Target: the ribonuclease P protein component from Alphaproteobacteria.

Target sequence: MIISGSDLPIIGKLRNHTEFVNVSKYGNKAIADGIILRVAKRQTYEQNVPKNEKIRLGHIVTKKIGKAVIRNKIKRKLRVAGRIILANYAKPGYDYVLISRKKIVDYPLDKINSELLILLKNTNTLKKQKIIH

Starting minibinder sequence: SEAAERFREAVIAVLMFIMDIVQDINEPNSRETEKIYKKLEKLAKKIMKVIKAAESEEGSEEELEKILAKAMAIVMDELGIEIDGGDEEEEQ

The two are predicted to dock like this:
């Protein structure tokens, strides 16, 4: 059964290296052609989870992808697509890290969105949605 | 001590994280993979120095954590890995 939420969660930001380390240490991953997603349940490593940050998002980009202008463009695309897709489809209570692979340079936004949905499914973090006729 | 043990666990977690990301972004058995192994060897030496200093000085946990964060940042930069959770780099 798929249940859609009436209120979209606020998408927080992973702020420091310890938070990124925790997602790798306690979480799992899924791999797509342009994006790798690592996820972890925040309660596994944080006792006092703030109510207003039920989903947090972070990004990792390698300099191999291209020059700074290209890397910043990709980061912006991932921030936009990540926030929209996570707010609508991702399970709350998790931290999400998007790792860019070289193929993403040529991705239109639709391709990014489709890979994100596959990655949420493959990490078992795609929330169920109620089907409305 | 408990602080020294927690610091060792933090160092191991940082090393594991860096290895996980390196494996995510690189092709195995390439020239680039060999460069990464050499950089990881340098990281291991730096980490051993941090561990040795922490054990001999019994420094505050806050000071040791700052040293580890700096070492991690330096190694990540050498490996060309950017994390979007701190200051962003602007073009010129």
């Amino acid at each position: 059964m798929i249940i859609s939420g009436s209120d979209l969660p606020i998408i927080g930001k992973l702020r420091n290296h310890t938070e990124f380390v925790n997602v790798s240490k306690y979480g799992n991953k899924a791999i797509a052609d342009g994006i790798i997603l690592r996820v972890a349940k925040r309660q596994t490593y944080e006792q006092n989870v703030p109510k207003n940050e039920k989903i947090r998002l972070g990004h990792i980009v390698t300099k191999k992808i291209g020059k700074a202008v290209i890397r910043n463009k990709i980061k912006r695309k991932l921030r936009v697509a990540g926030r929209i897709i996570l707010a609508n489809y991702a399970k709350p209570g998790y931290d999400y890290v998007l790792i860019s692979r070289k193929k993403i340079v040529d991705y239109p936004l639709d391709k990014i969105n489709s890979e994100l949905l596959i990655l949420l499914k493959n990490t078992n973090t795609l929330k169920k949605q109620k089907i409305i006729h | 001590s408990e602080a020294a043990e927690r610091f060792r666990e933090a160092v191991i977690a940082v090393l594991m994280f860096i290895m996980d990301i390196v494996q995510d972004i690189n092709e195995p058995n390439s020239r680039e993979t060999e460069k990464i192994y050499k950089k990881l060897e340098k990281l291991a030496k730096k980490i051993m120095k941090v561990i040795k200093a922490a054990e001999s000085e019994e420094g505050s946990e806050e000071e040791l954590e700052k040293i580890l964060a700096k070492a991690m940042a330096i190694v990540m930069d050498e490996l060309g890995i950017e994390i979007d959770g701190g200051d962003e780099e602007e073009e010129q």

All structures and binding effects described here were computed, and none was measured.

## Mutant 1

When we introduced lysine in place of Glu32 and methionine in place of Glu88, predicted binding held steady. Glu32, in the binder's second helix, had formed a salt bridge with target Lys64, and Glu88, in the fourth, with target Arg79. Neither replacement kept a lasting contact, which suggested that these bridges contributed little. The starting design remained the template.

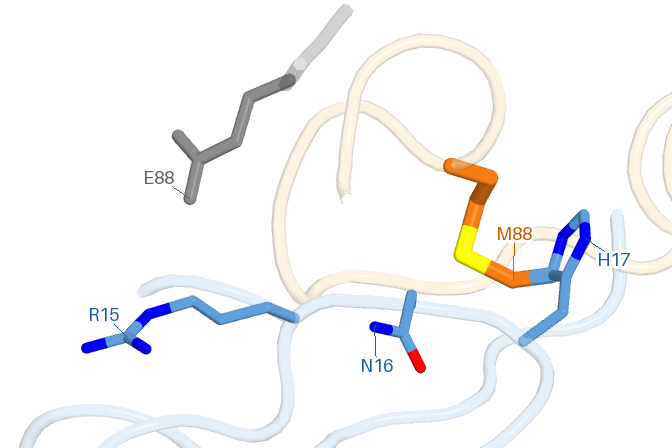
Methionine in place of Glu88 near target Arg15, Asn16 and His17, with the old binder laid onto the new pose (old side chain gray, new orange, target residues blue). Here and below, any dashes link polar atoms that lie close in one sampled model; the text counts only contacts that most of the models share.

## Mutant 2

With glutamate in place of Asp20, methionine in place of Ile21, leucine in place of Ala69 and serine in place of Met72, the binder was predicted to bind far more loosely. In the first helix, Glu20 preserved the bonds to target Ser24 and Arg38, while Met21 extended its packing from target Ile60 to Arg38 and Ile99. In the third, Leu69 only grazed the target, and Ser72 gave up methionine's packing against target His17 and Val21. That lost hydrophobic cover was a plausible cause, though it was not tested alone.

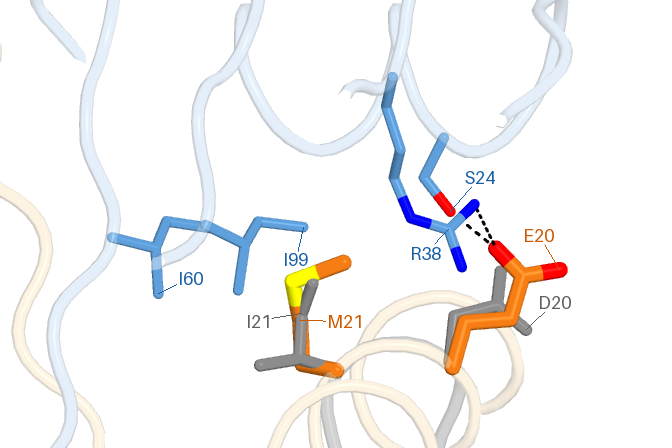
Methionine in place of Ile21 and glutamate in place of Asp20, with target Ser24, Arg38, Ile60 and Ile99.

## Mutant 3

Two edits were made: asparagine in place of Glu65 and isoleucine in place of Gly85. The predicted outcome was an improvement in binding. Gly85, in the loop after the binder's strand, had only brushed target Lys13 and Leu14, whereas isoleucine lay against target Arg15, Asn16, His17 and Phe20. Position 65, in the third helix, held no stable contact before or after, so the added nonpolar bulk at 85 seemed the likelier contributor. Both edits were carried into the new template.

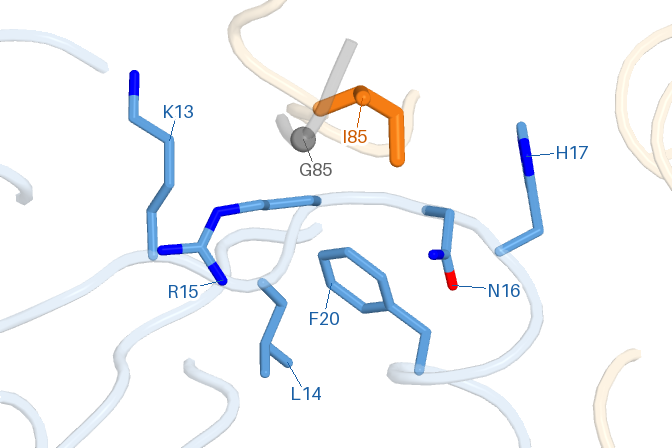
Isoleucine in place of Gly85, with target Arg15, Asn16, His17 and Phe20.

## Mutant 4

For methionine in place of Phe17, valine in place of Ile25, aspartate in place of Ala69 and leucine in place of Ile81, predicted affinity was improved. Where alanine had scarcely reached the target, Asp69 hydrogen-bonded to both the backbone and side chain of target His17 and rested against Asn16. On the binder's strand, Leu81 settled against target Ile60 and Thr62, which first-helix positions 17 and 25 had respectively vacated. Met17 still covered target Phe20, Val21 and Ser24. The polar anchor and the repacking may both have helped, and all four edits entered the template.

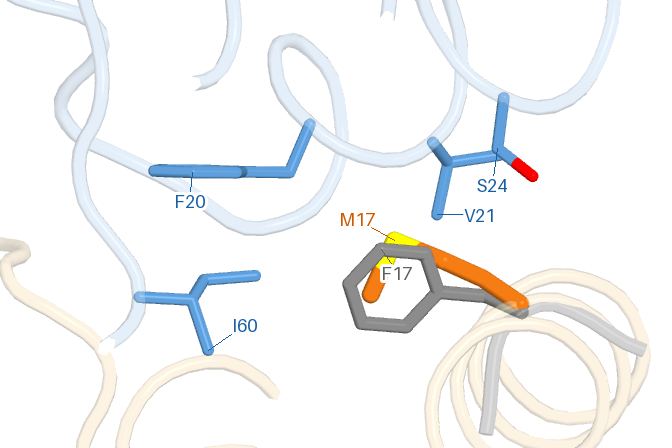
Methionine in place of Phe17, with target Phe20, Val21, Ser24 and Ile60.

## Mutant 5

Modelled with the target, the mutant with valine in place of Ile21 and glutamate in place of Asp84 seemed no different as a binder. Position 21 traded target Ile99 for Ile60. On the strand, Glu84 lost the salt bridge to target Lys13 but retained the one to Arg79, along with the backbone pairing to His59. Conserving each residue's character was apparently enough, and the template stood.

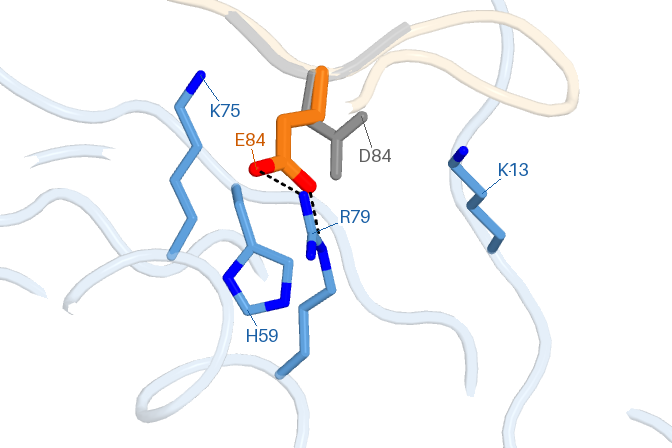
Glutamate in place of Asp84, with target Lys13, His59, Lys75 and Arg79.

## Mutant 6

When we introduced valine in place of Ala10 and leucine in place of Ile83, we saw looser predicted binding. The edited residues' contacts did not explain it: first-helix position 10 still skimmed target His17, and strand position 83 still met target Phe20 and Ile60. Nearby, however, binder Asp84 lost target Lys13, and binder Gly86 lost its backbone bond to target Arg15. Isoleucine's β-branched shape, which suits strands, may have held this segment in position.

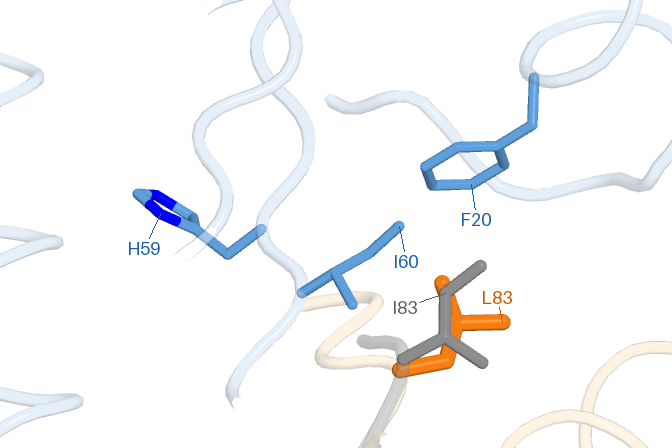
Leucine in place of Ile83, with target Phe20, His59 and Ile60.

## Mutant 7

With valine in place of Ile21, alanine in place of Glu57, glutamate in place of Asp84 and serine in place of Glu89, the binder was expected to bind as before. Val21 lay against target Ile60 and Ile99, and Glu84 again kept target His59 and Arg79 while releasing Lys13. Glu57 and Glu89, in the second and fourth helices, had no persistent contacts to lose. No edit was carried forward.

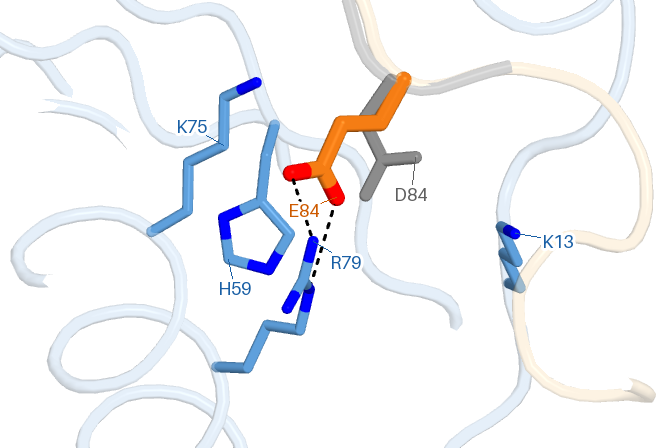
Glutamate in place of Asp84, beside target Lys13, His59, Lys75 and Arg79.

## Mutant 8

The binder received arginine in place of Val25, isoleucine in place of Asn26, asparagine in place of Leu68 and alanine in place of Ile85. The outcome was a steep decline in predicted binding. The mutant could not be placed reliably on the target, so its contacts were unknown. In the template, Val25 had sat near target Arg101, loop residue Asn26 had hydrogen-bonded to target Lys64, and Leu68 and Ile85 together had covered target Arg15, His17 and Phe20. Lost contacts and charge repulsion were both possible causes.

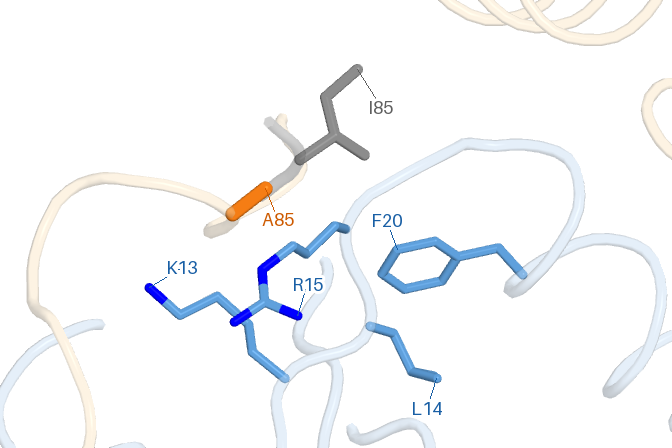
Alanine in place of Ile85, with target Lys13, Leu14, Arg15 and Phe20.

## Mutant 9

For asparagine in place of Asp20 and glutamate in place of Asp84, computed affinity was unaltered. Asp20 made only glancing contact with target Ser24 and Arg38 in this template, and asparagine did the same, so its charge appeared dispensable. Glu84 once more held target His59 and Arg79. The template was kept.

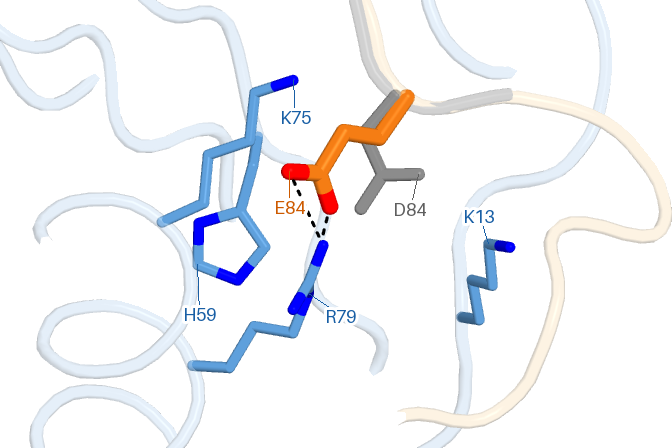
Glutamate in place of Asp84, among target Lys13, His59, Lys75 and Arg79.

## Mutant 10

The mutant with threonine in place of Ile83 and alanine in place of Gly86 was modelled as a seemingly weaker binder. Smaller and more polar, threonine gave up the packing against target Phe20 and Ile60. In the following loop, Ala86 lost glycine's backbone hydrogen bonds to target Lys13 and Arg15, perhaps because they required a conformation easier for glycine. Either loss could have accounted for the result.

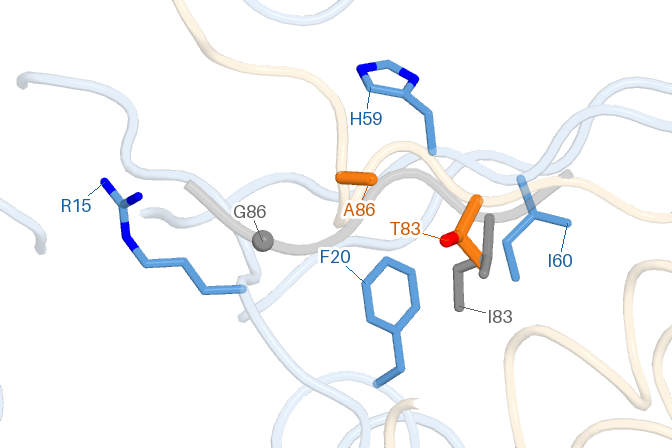
Threonine in place of Ile83 and alanine in place of Gly86, with target Arg15, Phe20, His59 and Ile60.

## Mutant 11

When we introduced lysine in place of Leu68, tyrosine in place of Asp84, glycine in place of Asp87 and arginine in place of Glu89, predicted binding became much looser. Tyr84 kept the backbone pairing and lay along target His59, Val61 and Lys75, but forfeited the salt bridges to Lys13 and Arg79. Lys68 exchanged packing against target His17 for a hydrogen bond to Thr18, and binder Asp69 lost part of its hold. Positions 87 and 89 made little contact, though the shift toward positive charge probably suited this basic surface poorly.

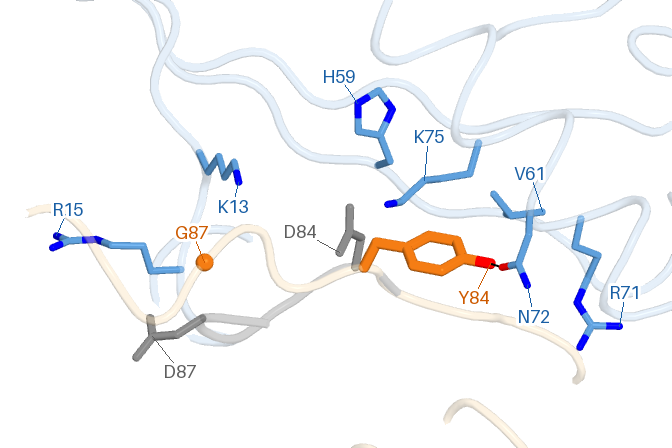
Tyrosine in place of Asp84 and glycine in place of Asp87, with target Lys13, Arg15, His59, Val61 and Lys75.

## Mutant 12

With asparagine in place of Asp24 and leucine in place of Glu90, the binder was computed to bind much more loosely. Asp24, in the first helix, had formed salt bridges with target Lys29 and Arg38, which the neutral amide could not replace. The binder shifted, and its Met17 came away from target Phe20. Position 90, in the fourth helix, had no lasting contact in either form, pointing to the lost charge at 24 as the more probable cause.

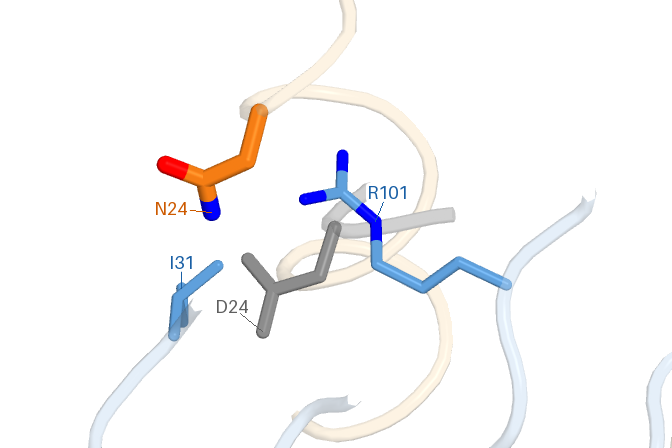
Asparagine in place of Asp24, with target Ile31 and Arg101 and the old binder laid onto the new pose.

## Mutant 13

The edits were serine in place of Asp20 and leucine in place of Glu82, and the computed outcome was a decline in binding. Glu82 had paired its strand backbone with target Val61 and formed salt bridges with Arg71 and Lys75. Leucine lost the bridges and paired with target Lys63 instead as the binder moved. Ser20 remained peripheral, so the acid at 82 may have been what kept the strand in register.

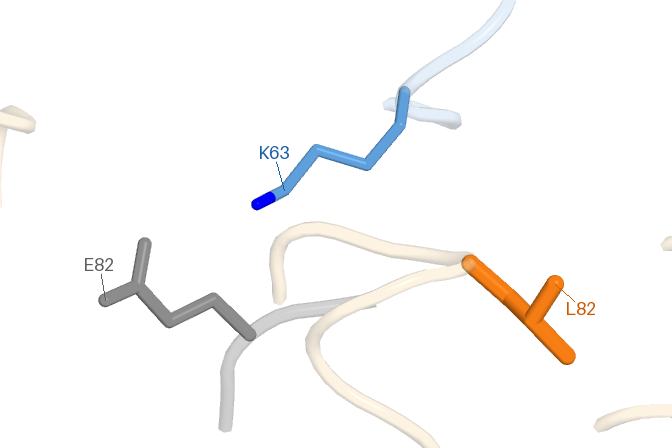
Leucine in place of Glu82, with target Lys63 and the old binder laid onto the new pose.

## Mutant 14

For glutamate in place of Val14 and lysine in place of Glu32, predicted affinity was compromised. Glu14, in the first helix, kept valine's contacts with target His17 and Val21 and added a hydrogen bond to the histidine, but binder Asn65 and Leu68 lost their packing there. Lys32 again dropped the bridge to target Lys64. Because mutant 1 had tolerated that edit on an earlier template, suspicion fell on placing a charge in the closely packed site at 14.

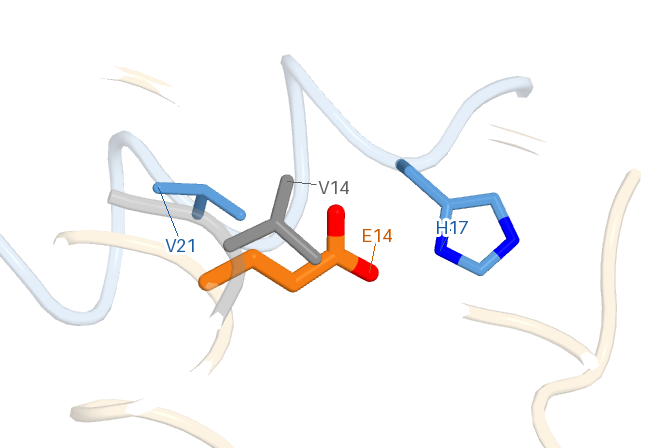
Glutamate in place of Val14, with target His17 and Val21.

## Mutant 15

Modelled in the complex, the mutant with glutamine in place of Asn65, glutamate in place of Asp69, arginine in place of Asp77 and leucine in place of Glu90 seemed a far weaker binder. The longer Gln65 and Glu69 made new hydrogen bonds to target Thr18, but binder Val14 and Leu68 came off target His17. Arg77, also in the third helix, replaced a salt bridge to target Lys63 with a like charge, while Leu90 stayed unengaged. The extra hydrogen bonds apparently could not offset the losses.

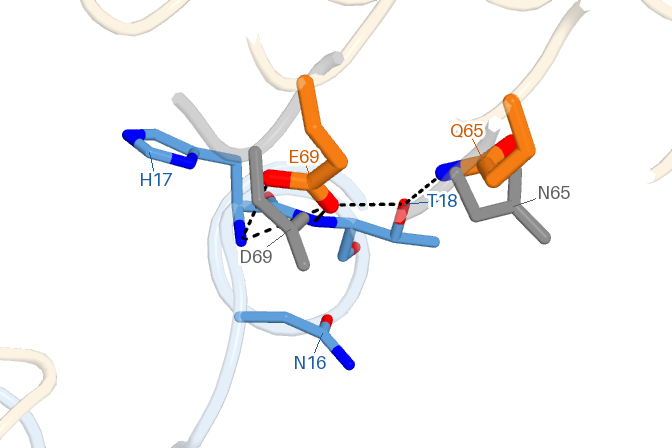
Glutamate in place of Asp69 and glutamine in place of Asn65, with target Asn16, His17 and Thr18.

## Mutant 16

When we introduced arginine in place of Ala10, threonine in place of Glu32, methionine in place of Gly80 and leucine in place of Asp84, we saw far looser predicted binding. No trustworthy bound arrangement emerged, leaving only the old contacts as evidence. Gly80, just before the strand, had paired with the backbone of target Lys63, and the two acids had bridged to target Lys64, Lys13 and Arg79. Crowding that loop, removing the acids or adding arginine near target His17 could each have contributed.

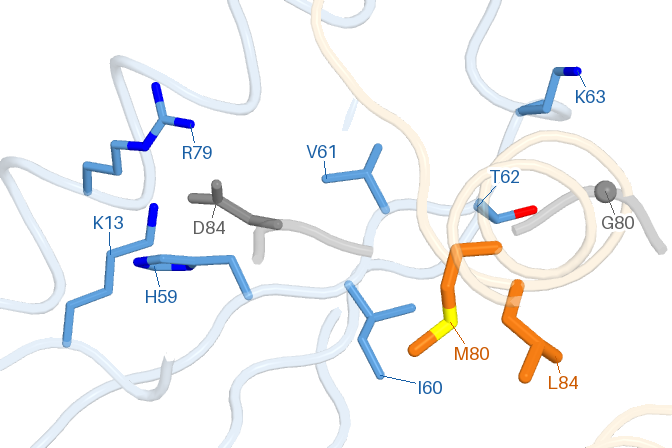
Leucine in place of Asp84 and methionine in place of Gly80, laid onto the template's pose, with target Lys13, His59, Lys63 and Arg79.

## Mutant 17

With leucine in place of Val14 and glutamine in place of Glu90, the binder was predicted to bind more loosely. Leu14 kept target Val21 but lost His17, and binder Ala13 and Ile85 slipped off target Val21 and Arg15, respectively. Position 90 again made no regular contact. The larger side chain at 14 seemed a poorer fit, despite being hydrophobic.

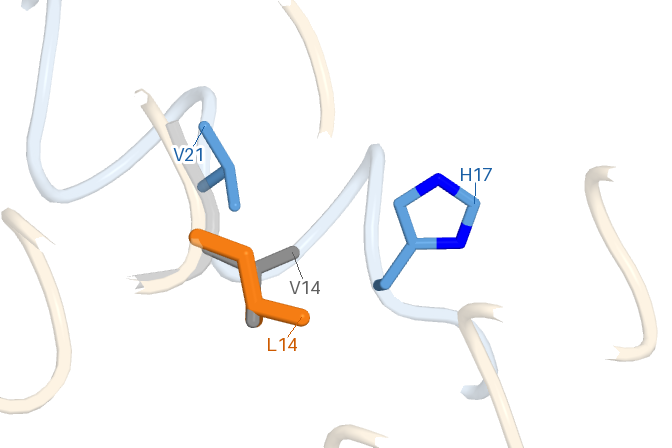
Leucine in place of Val14, with target His17 and Val21.

## Mutant 18

The binder received isoleucine in place of Asp24 and aspartate in place of Gly86. The predicted outcome was a decline in binding. Ile24 leaned on target Lys29 and Ile36 but lacked the salt bridges to Lys29 and Arg38. Asp86 lost the backbone bonds to target Lys13 and Arg15 and gained no salt bridge in return. The losses echoed mutants 12 and 10, though their shares could not be separated.

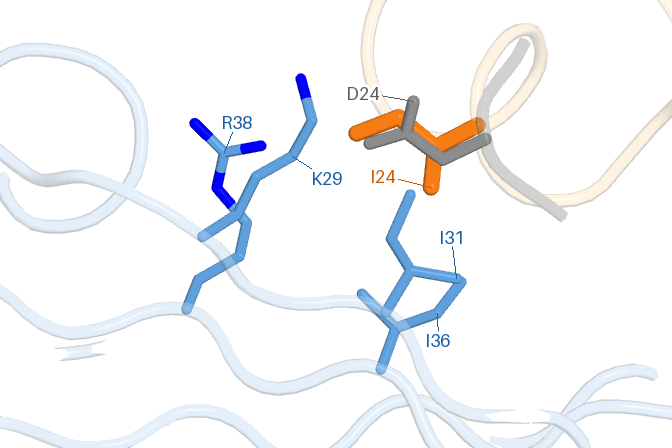
Isoleucine in place of Asp24, with target Lys29, Ile31, Ile36 and Arg38.

## What the predictions favored

The best design was mutant 4, predicted to bind far better than the starting binder. It carried Asn65 and Ile85 from mutant 3, together with Met17, Val25, Asp69 and Leu81.

Final sequence: SEAAERFREAVIAVLMMIMDIVQDVNEPNSRETEKIYKKLEKLAKKIMKVIKAAESEEGSEEELNKILDKAMAIVMDELGLEIDIGDEEEEQ

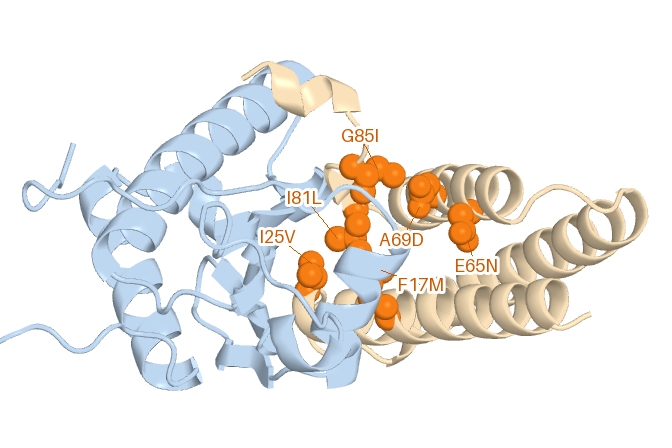
The whole final complex, with the target pale blue, the binder pale orange and the side chains that differ from the start as orange spheres.

The predictions favored a binder whose backbone at positions 80, 82 and 84 paired with target Lys63, Val61 and His59. Hydrophobic side chains alternated with these: Leu81, Ile83 and Ile85, which between them covered target Ile60 and Phe20. Binder Gly86 continued the backbone bonding to target Lys13 and Arg15. From the helices, Val14, Met17, Leu68 and Met72 supplied nonpolar packing over target His17, Phe20 and Val21, and the short Asp69 hydrogen-bonded to that histidine.

Around this core, the predictions favored acids facing the target's basic residues: Asp24 toward Lys29 and Arg38, Asp77 toward Lys63, Glu82 toward Arg71 and Lys75, and either aspartate or glutamate at 84 toward Arg79. The binder's acids at 20, 32 and 88 seemed less important.

Since every mutant combined edits, single-position lessons remained inferences. With that caution, the predictions favored avoiding the loss or reversal of the central acidic charges, replacement of Gly80 or Gly86, larger or charged residues at 14, leucine or threonine at 83, and small or polar substitutes at 68, 72 and 85.